Designing a minibinder against a BIG2 domain

The target is a BIG2 domain-containing protein from a Gemmatimonadota bacterium, and the sequence here may be just one domain of it. The site spans the side of several beta strands and their neighbouring loops, and it mixes hydrophobic, small polar and acidic side chains.

Target sequence: MMIPVAMSISISPAELSFTAIGQTASVVATVKDQNGAPMAAMIEWMTTDDSVVSISSEGPVSSITVTSVGTGTATIVASSYPVAVSAAVTVVQDSGATP

Starting binder, a helical design of 92 residues: SNFSAKFIGLVLLLLSIIAYKEAGNEAPLKTDLEFVYDVVNKMSPSKKEKFVKVLKEFKKELPEEWRMIKEIVKENKSDKNKDLRKILKKVD

Predicted structure:
């Protein structure tokens, strides 16, 4: 029996492009052990800018919902000591007028 | 909440300290430090203020580790860690 050790973390998707405020997307992070196998891990989440994008939970969860809140850019960070990874977020407001 | 903000800030700093001290010359160590610098650079002003609060708690709880972080950042002064250096100055 081996004790899993967190060796890497991946995030999917690694880039999010929102075309309007109020859109949502799911983001999943996966931690892999020393053998490259997915492992259970407590994943913590943050946004670098709450005014651009909000997250459904700071953790510990492997998947969150990301919601566009304001135009601009932000970075979503997923971490599980001692590994971390980020996803880039861009929010624009396209000229999609209501009919 | 405050607990979650304290946790992620502390993890990023611990990654920097541990990576720098454990491996010395290993590529993952350098990448982890640059990742931390980049995350700090992208923080909004309000996130940076929360990070200052977390680091003040860290300094109080782990003063020797705090001293080590300051030395590591001072020894590795660069344009990449300018925002982090400003945050550390506000903590002191």

All structures and binding outcomes here are computational predictions, and none has been measured. Each round alters the parent sequence, meaning the best design so far, and is compared with it.

At the start, the binder's second helix lays Phe35 against target Val77, Ala84, Val85 and Ser86, and Val39 against target Val77. Binder Lys42 and Ser44 hydrogen bond to target Thr48, and binder Lys47 forms a salt bridge with target Asp50.

Round 1 changes Phe35 to Met. The variant is predicted to lose much of its affinity for the target. Methionine still reaches target Ala84, Val85 and Ser86, but no longer Val77. Both side chains are hydrophobic, so shape probably matters: a flexible chain may cover this patch less well than a broad ring. Phe35 stays.

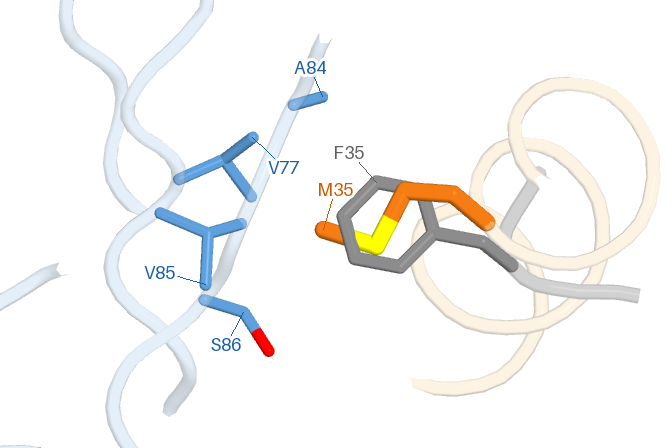
Phe35 to Met beside target Val77, Ala84, Val85 and Ser86, with the old side chain gray, the new one orange and target residues blue. Dashes in these pictures mark polar contacts in a single prediction; the text goes by what most predictions agree on, which may be fewer bonds.

Round 2 changes Ser4 to Lys and Val11 to Thr. The pair is predicted to be neutral for binding. Position 4, in the binder's opening loop, has no lasting contact either way. Thr11, in the first helix, picks up target Tyr81 to no apparent advantage, and neither change is kept.

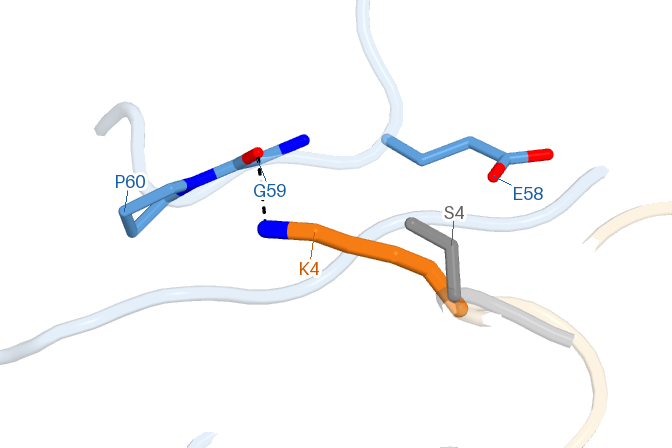
Ser4 to Lys, with target Glu58, Gly59 and Pro60.

Round 3 changes Ser4 to Tyr and Lys42 to Asp. The modelled complex is about as tight as the parent's. Tyr4 finds no steady partner. Asp42 retains the backbone hydrogen bond to target Thr48 and adds bonds to target Thr48 and Thr75. Such bonds may only repay the cost of taking a carboxylate out of water. The parent sequence stands.

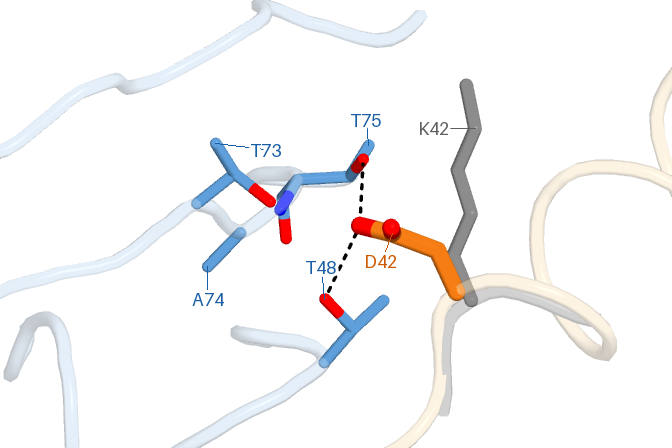
Lys42 to Asp, with target Thr48, Thr73, Ala74 and Thr75.

Round 4 changes Ser4 to His. This variant is expected to keep the parent's affinity. Histidine, like serine, makes no stable contact, which suggests that position 4 lies outside the working interface. It is not adopted.

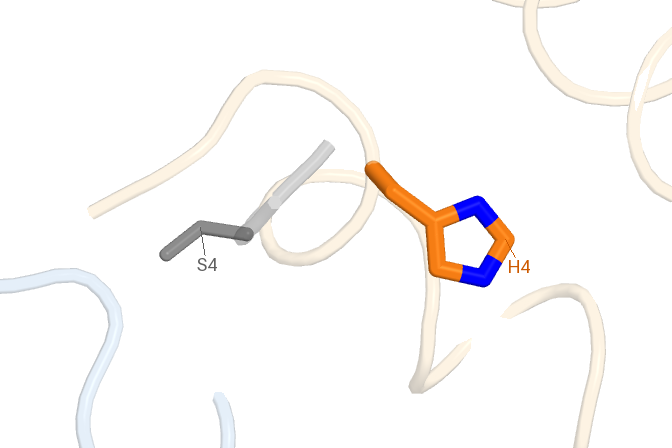
Ser4 to His, with the old binder laid onto the new pose and no target residue close enough to draw.

Round 5 changes Leu14 to Phe and Val39 to Met. Together they are predicted to be strongly detrimental. In the parent, Leu14 has no regular target contact and Val39 rests on target Val77. The variant cannot be placed reliably on the target, so there are no new contacts to interpret. Either larger side chain could be responsible, and both are dropped.

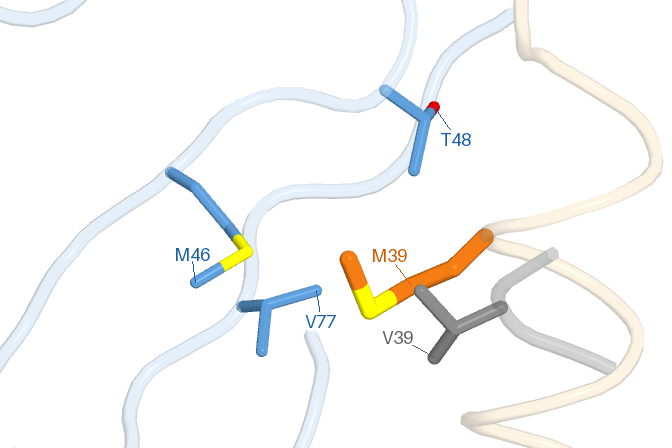
Val39 to Met, with target Met46, Thr48 and Val77.

Round 6 changes Lys47 to Met and Val54 to Thr, both in the third helix. The modelled complex is much tighter. Met47 gives up lysine's salt bridge to target Asp50 and its contacts with target Thr47, and simply leans on target Thr48. Position 54 stays clear of the target. Elsewhere, binder Phe7, Ile8 and Ser16 now meet target Met46, Glu44 and Pro82, respectively. An uncharged side chain against the threonine may let the whole binder seat better, though this round cannot divide the credit. Both changes enter the parent sequence.

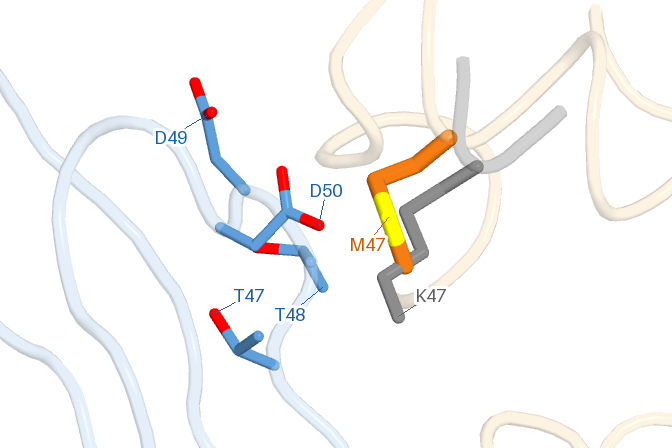
Lys47 to Met, with target Thr47, Thr48, Asp49 and Asp50.

Round 7 changes Lys21 to Tyr and Met47 back to Lys. The variant is predicted to lose a great deal of affinity. Position 21 does not engage the target in either form. Lys47 recovers its old contacts, salt bridge included, while binder Ser16 leaves target Pro82. Since Thr54 is still present, this points to Met47 as the source of the earlier gain, although Tyr21 clouds the comparison. Neither change is kept.

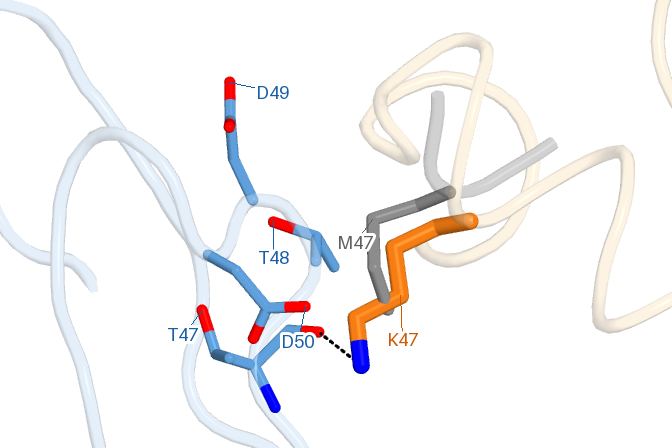
Met47 to Lys, with target Thr47, Thr48, Asp49 and Asp50.

Round 8 changes Asp32 to Leu in the second helix. This is predicted to be beneficial for binding. Both residues only graze target Pro82, but binder Leu13 now settles against target Ser79, Tyr81 and Pro82, while binder Ser16 loses Tyr81. The benefit seems indirect: removing a charge beside this hydrophobic loop may help the first helix fit against it. Leu32 joins the parent sequence.

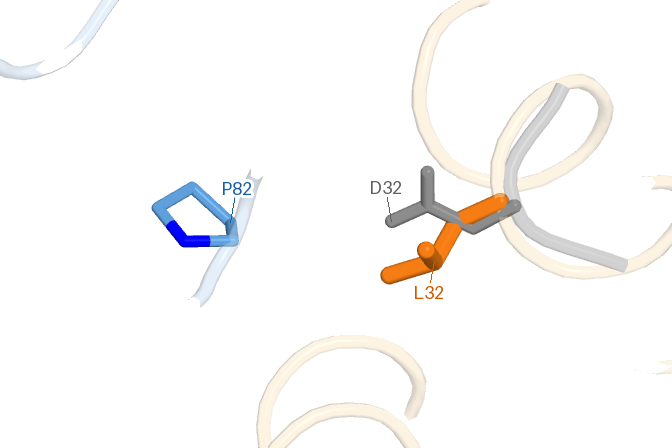
Asp32 to Leu beside target Pro82.

Round 9 changes Val52 to Ala. The modelled complex is essentially as tight as before. This third-helix position has no steady contact with either side chain, so trimming it apparently costs the interface nothing. Val52 remains.

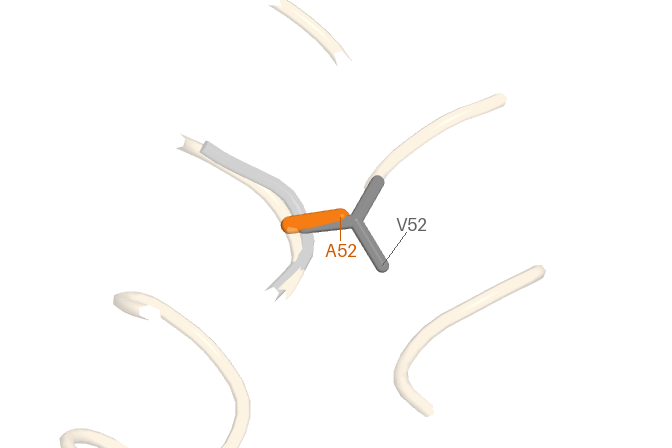
Val52 to Ala, with no target residue close enough to draw.

Round 10 changes Met47 to Glu. The variant is expected to bind far more weakly. The contact with target Thr48 disappears, and the binder takes a different pose. Repulsion from target Asp49 and Asp50 is plausible, but lysine also fares poorly here, so the broader inference is that this position prefers a nonpolar side chain to either charge. Met47 stays.

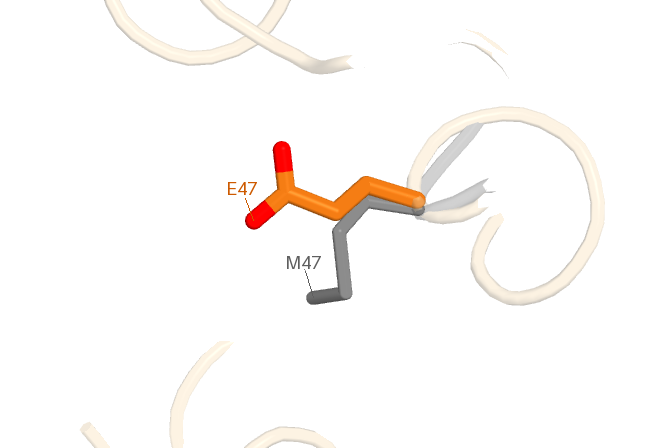
Met47 to Glu, with the old binder laid onto the new pose and no target residue close enough to draw.

Round 11 changes Phe7 to Leu and Tyr20 to Trp. The pair is predicted to be detrimental. Leu7 only brushes target Met46, on which the phenylalanine rested. Trp20 keeps tyrosine's packing on target Pro82 and adds a hydrogen bond to its backbone. The first helix also trades contacts, with binder Leu12 and Leu13 leaving target Tyr81 and binder Leu15 and Ala19 reaching it. Lost packing may outweigh the new bond, but neither change can be blamed alone. Both are discarded.

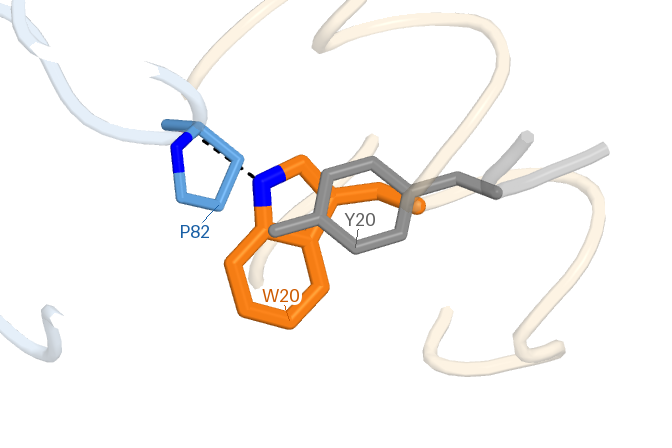
Tyr20 to Trp beside target Pro82.

Round 12 changes Lys6 to His in the opening loop. The modelled complex is no tighter or looser to speak of. The parent's Lys6 forms a salt bridge with target Asp50. Histidine instead lies against target Met46, Thr47 and Glu58 and hydrogen bonds to the backbone of that threonine. The exchange appears even, and Lys6 remains.

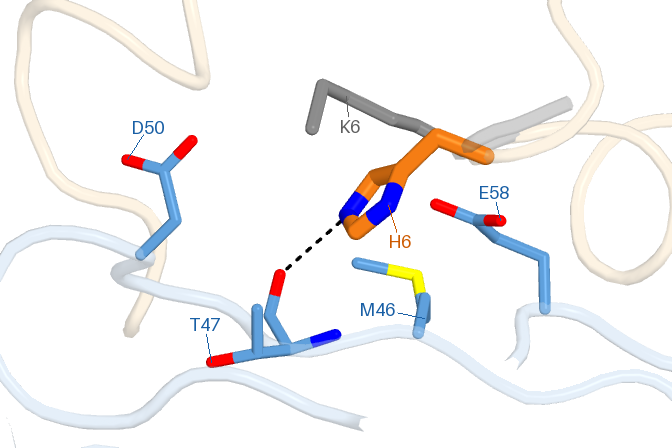
Lys6 to His, with target Met46, Thr47, Asp50 and Glu58.

Round 13 changes Lys6 to Ala. The variant is predicted to retain the parent's affinity. Alanine loses the salt bridge and only skims target Trp45, Met46 and Glu58. With so little replacing it, the bridge was probably worth little, as is common for charge pairs exposed to water. The parent is unchanged.

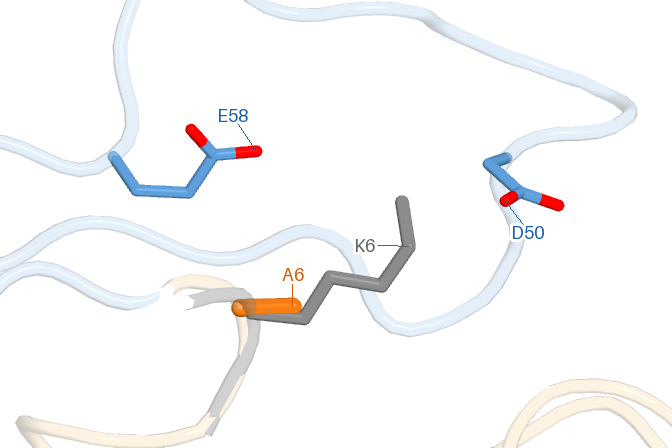
Lys6 to Ala, with target Asp50 and Glu58.

Round 14 changes Leu13 to Phe and Leu32 to Ile. The combination is expected to be detrimental to binding. Phe13 keeps leucine's contacts with target Ser79, Tyr81, Pro82 and Ala84 and adds Val83, while position 32 still just grazes target Pro82. However, binder Leu12 loses target Tyr81, and binder Ser16 and Tyr20 lose target Pro82. The ring may push its neighbours off the loop, though Ile32 could contribute. Both leucines stay.

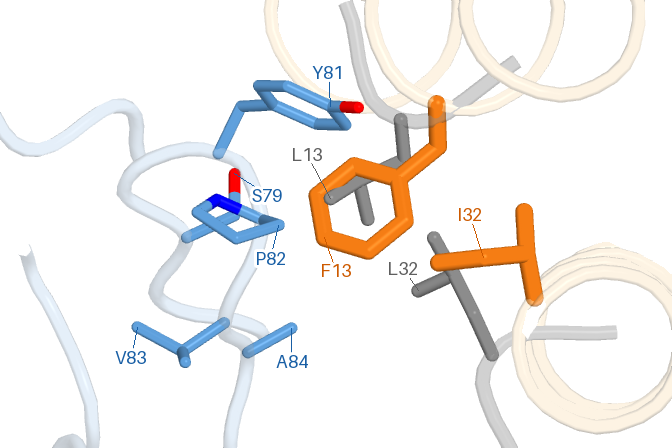
Leu13 to Phe and Leu32 to Ile, with target Ser79, Tyr81, Pro82, Val83 and Ala84.

Round 15 changes Phe35 to Ser. The modelled complex is looser. Serine holds none of the ring's contacts, and binder Leu13 also slips off target Ala84. A small polar side chain presumably leaves the hydrophobic patch uncovered. The contacts do not explain why methionine, on the earlier parent, cost even more. Phe35 is retained.

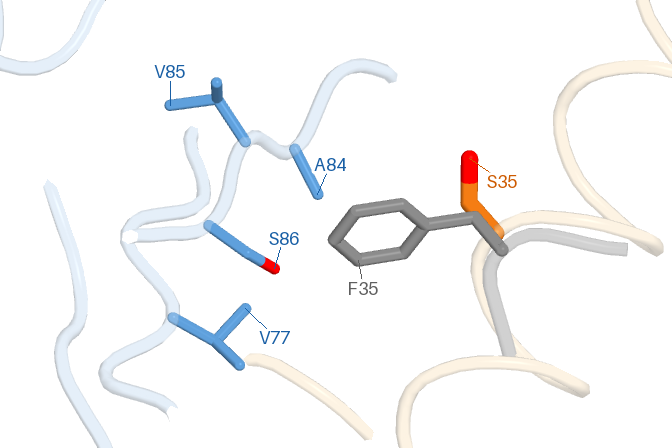
Phe35 to Ser, with target Val77, Ala84, Val85 and Ser86.

Round 16 changes Leu12 to Tyr. Predicted affinity stays about the same. Either side chain lies against target Tyr81, so the contact seems to need nonpolar surface without gaining from a second aromatic ring. Leu12 remains.

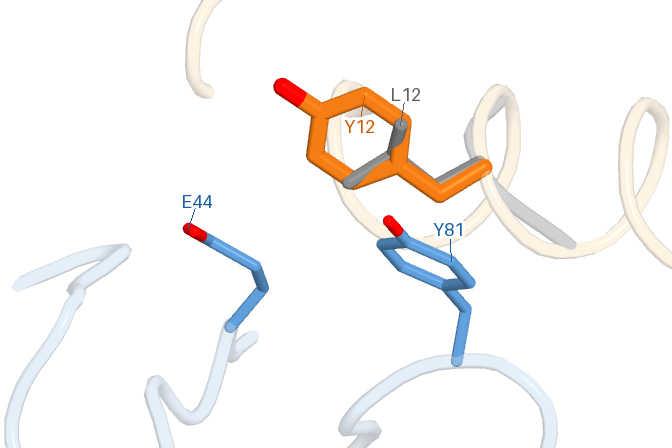
Leu12 to Tyr, with target Glu44 and Tyr81.

Round 17 changes Leu13 to His. This is predicted to be severely detrimental. Histidine makes only glancing contact with target Ser79, Tyr81, Pro82 and Val83, and binder Leu12, Ser16 and Tyr20 lose the same partners as in round 14. A rigid ring seems to fit badly here, and a polar one worse still. Leu13 stays.

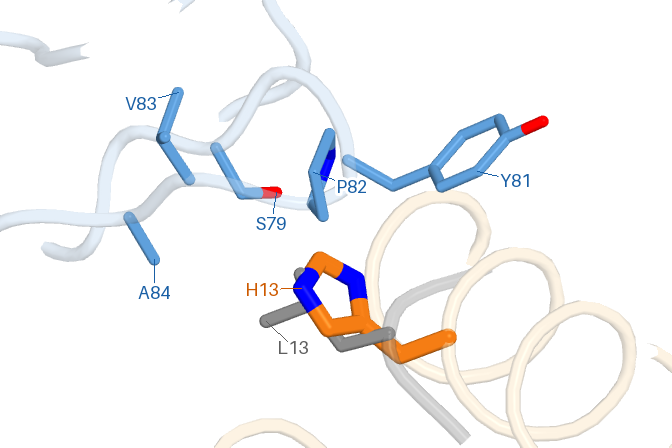
Leu13 to His, with target Ser79, Tyr81, Pro82, Val83 and Ala84.

Round 18 changes Phe35 to Thr and Lys50 to Arg. The modelled complex is much looser. Thr35 manages only a light touch on target Ala84, while binder Arg50 preserves lysine's salt bridge to target Asp50. Given the result with serine, losing the ring is the likelier cause, though it is not isolated. Neither change is kept.

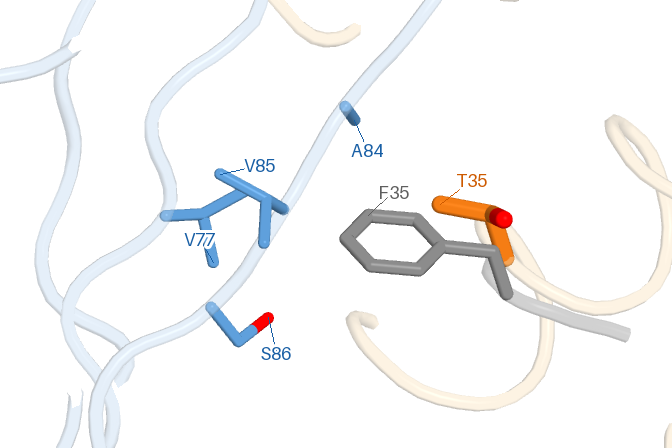
Phe35 to Thr, with target Val77, Ala84, Val85 and Ser86.

Round 19 changes Leu13 to Val and Phe35 to Leu. The variant is predicted to roughly match the parent's affinity. Val13 only brushes target Ser79 and Ala84, and Leu35 holds target Ala84 and Val85 but not Val77 or Ser86. Binder Met47 and Lys50 lose their contacts too. Meanwhile, binder Gly9 and Tyr20 gain hydrogen bonds to target Ser79 and Pro82, respectively. The smaller hydrophobic pair may permit a compensating fit, so losing Val77 need not always be costly. The parent sequence stands.

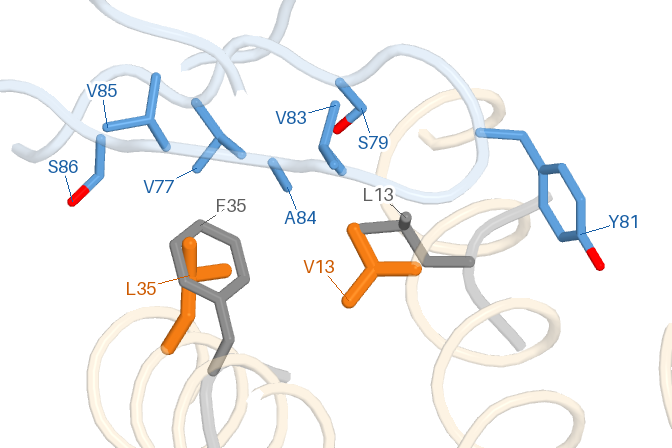
Phe35 to Leu and Leu13 to Val, with target Val77, Ser79, Tyr81, Val83, Ala84, Val85 and Ser86.

The best design overall comes from round 8 and carries Asp32 to Leu, Lys47 to Met and Val54 to Thr. It is predicted to bind far better than the starting design, with a confidently modelled interface.

Final sequence: SNFSAKFIGLVLLLLSIIAYKEAGNEAPLKTLLEFVYDVVNKMSPSMKEKFVKTLKEFKKELPEEWRMIKEIVKENKSDKNKDLRKILKKVD

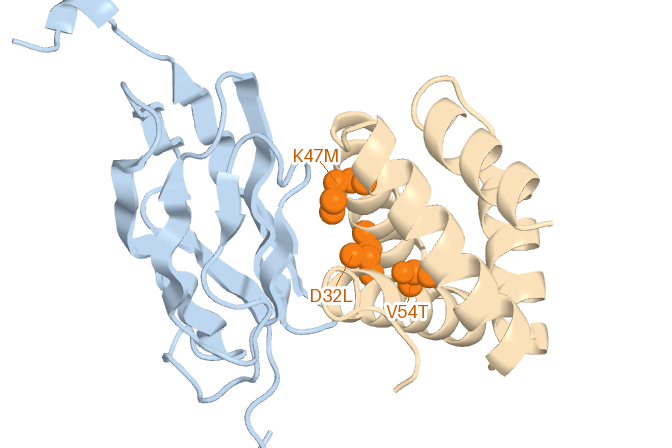
The final complex, with the target pale blue, the binder pale orange and side chains that differ from the start as orange spheres.

For this target, the predictions favor well-fitted nonpolar packing. Binder position 35 needs a bulky hydrophobe over target Val77 and Ala84 to Ser86. Phenylalanine serves well, leucine holds up when paired with Val13, and methionine or small polar residues are best avoided. Position 13 favors an aliphatic side chain over a ring against target Ser79, Tyr81, Pro82 and Ala84, with leucine preferred to aspartate at nearby position 32. Position 47 favors methionine against target Thr48 over either charge, despite the adjacent aspartates.

Binder Phe7 and Val39 on target Met46, and Tyr20 on target Pro82, are sensible to keep, though none was changed alone. So are the backbone hydrogen bonds from binder positions 42 and 44 to target Thr48. Binder positions 4, 6, 12 and 52 tolerate the substitutions tried. Extra salt bridges and hydrogen bonds bring no clear predicted gain here, and are not worth pursuing at the expense of hydrophobic fit.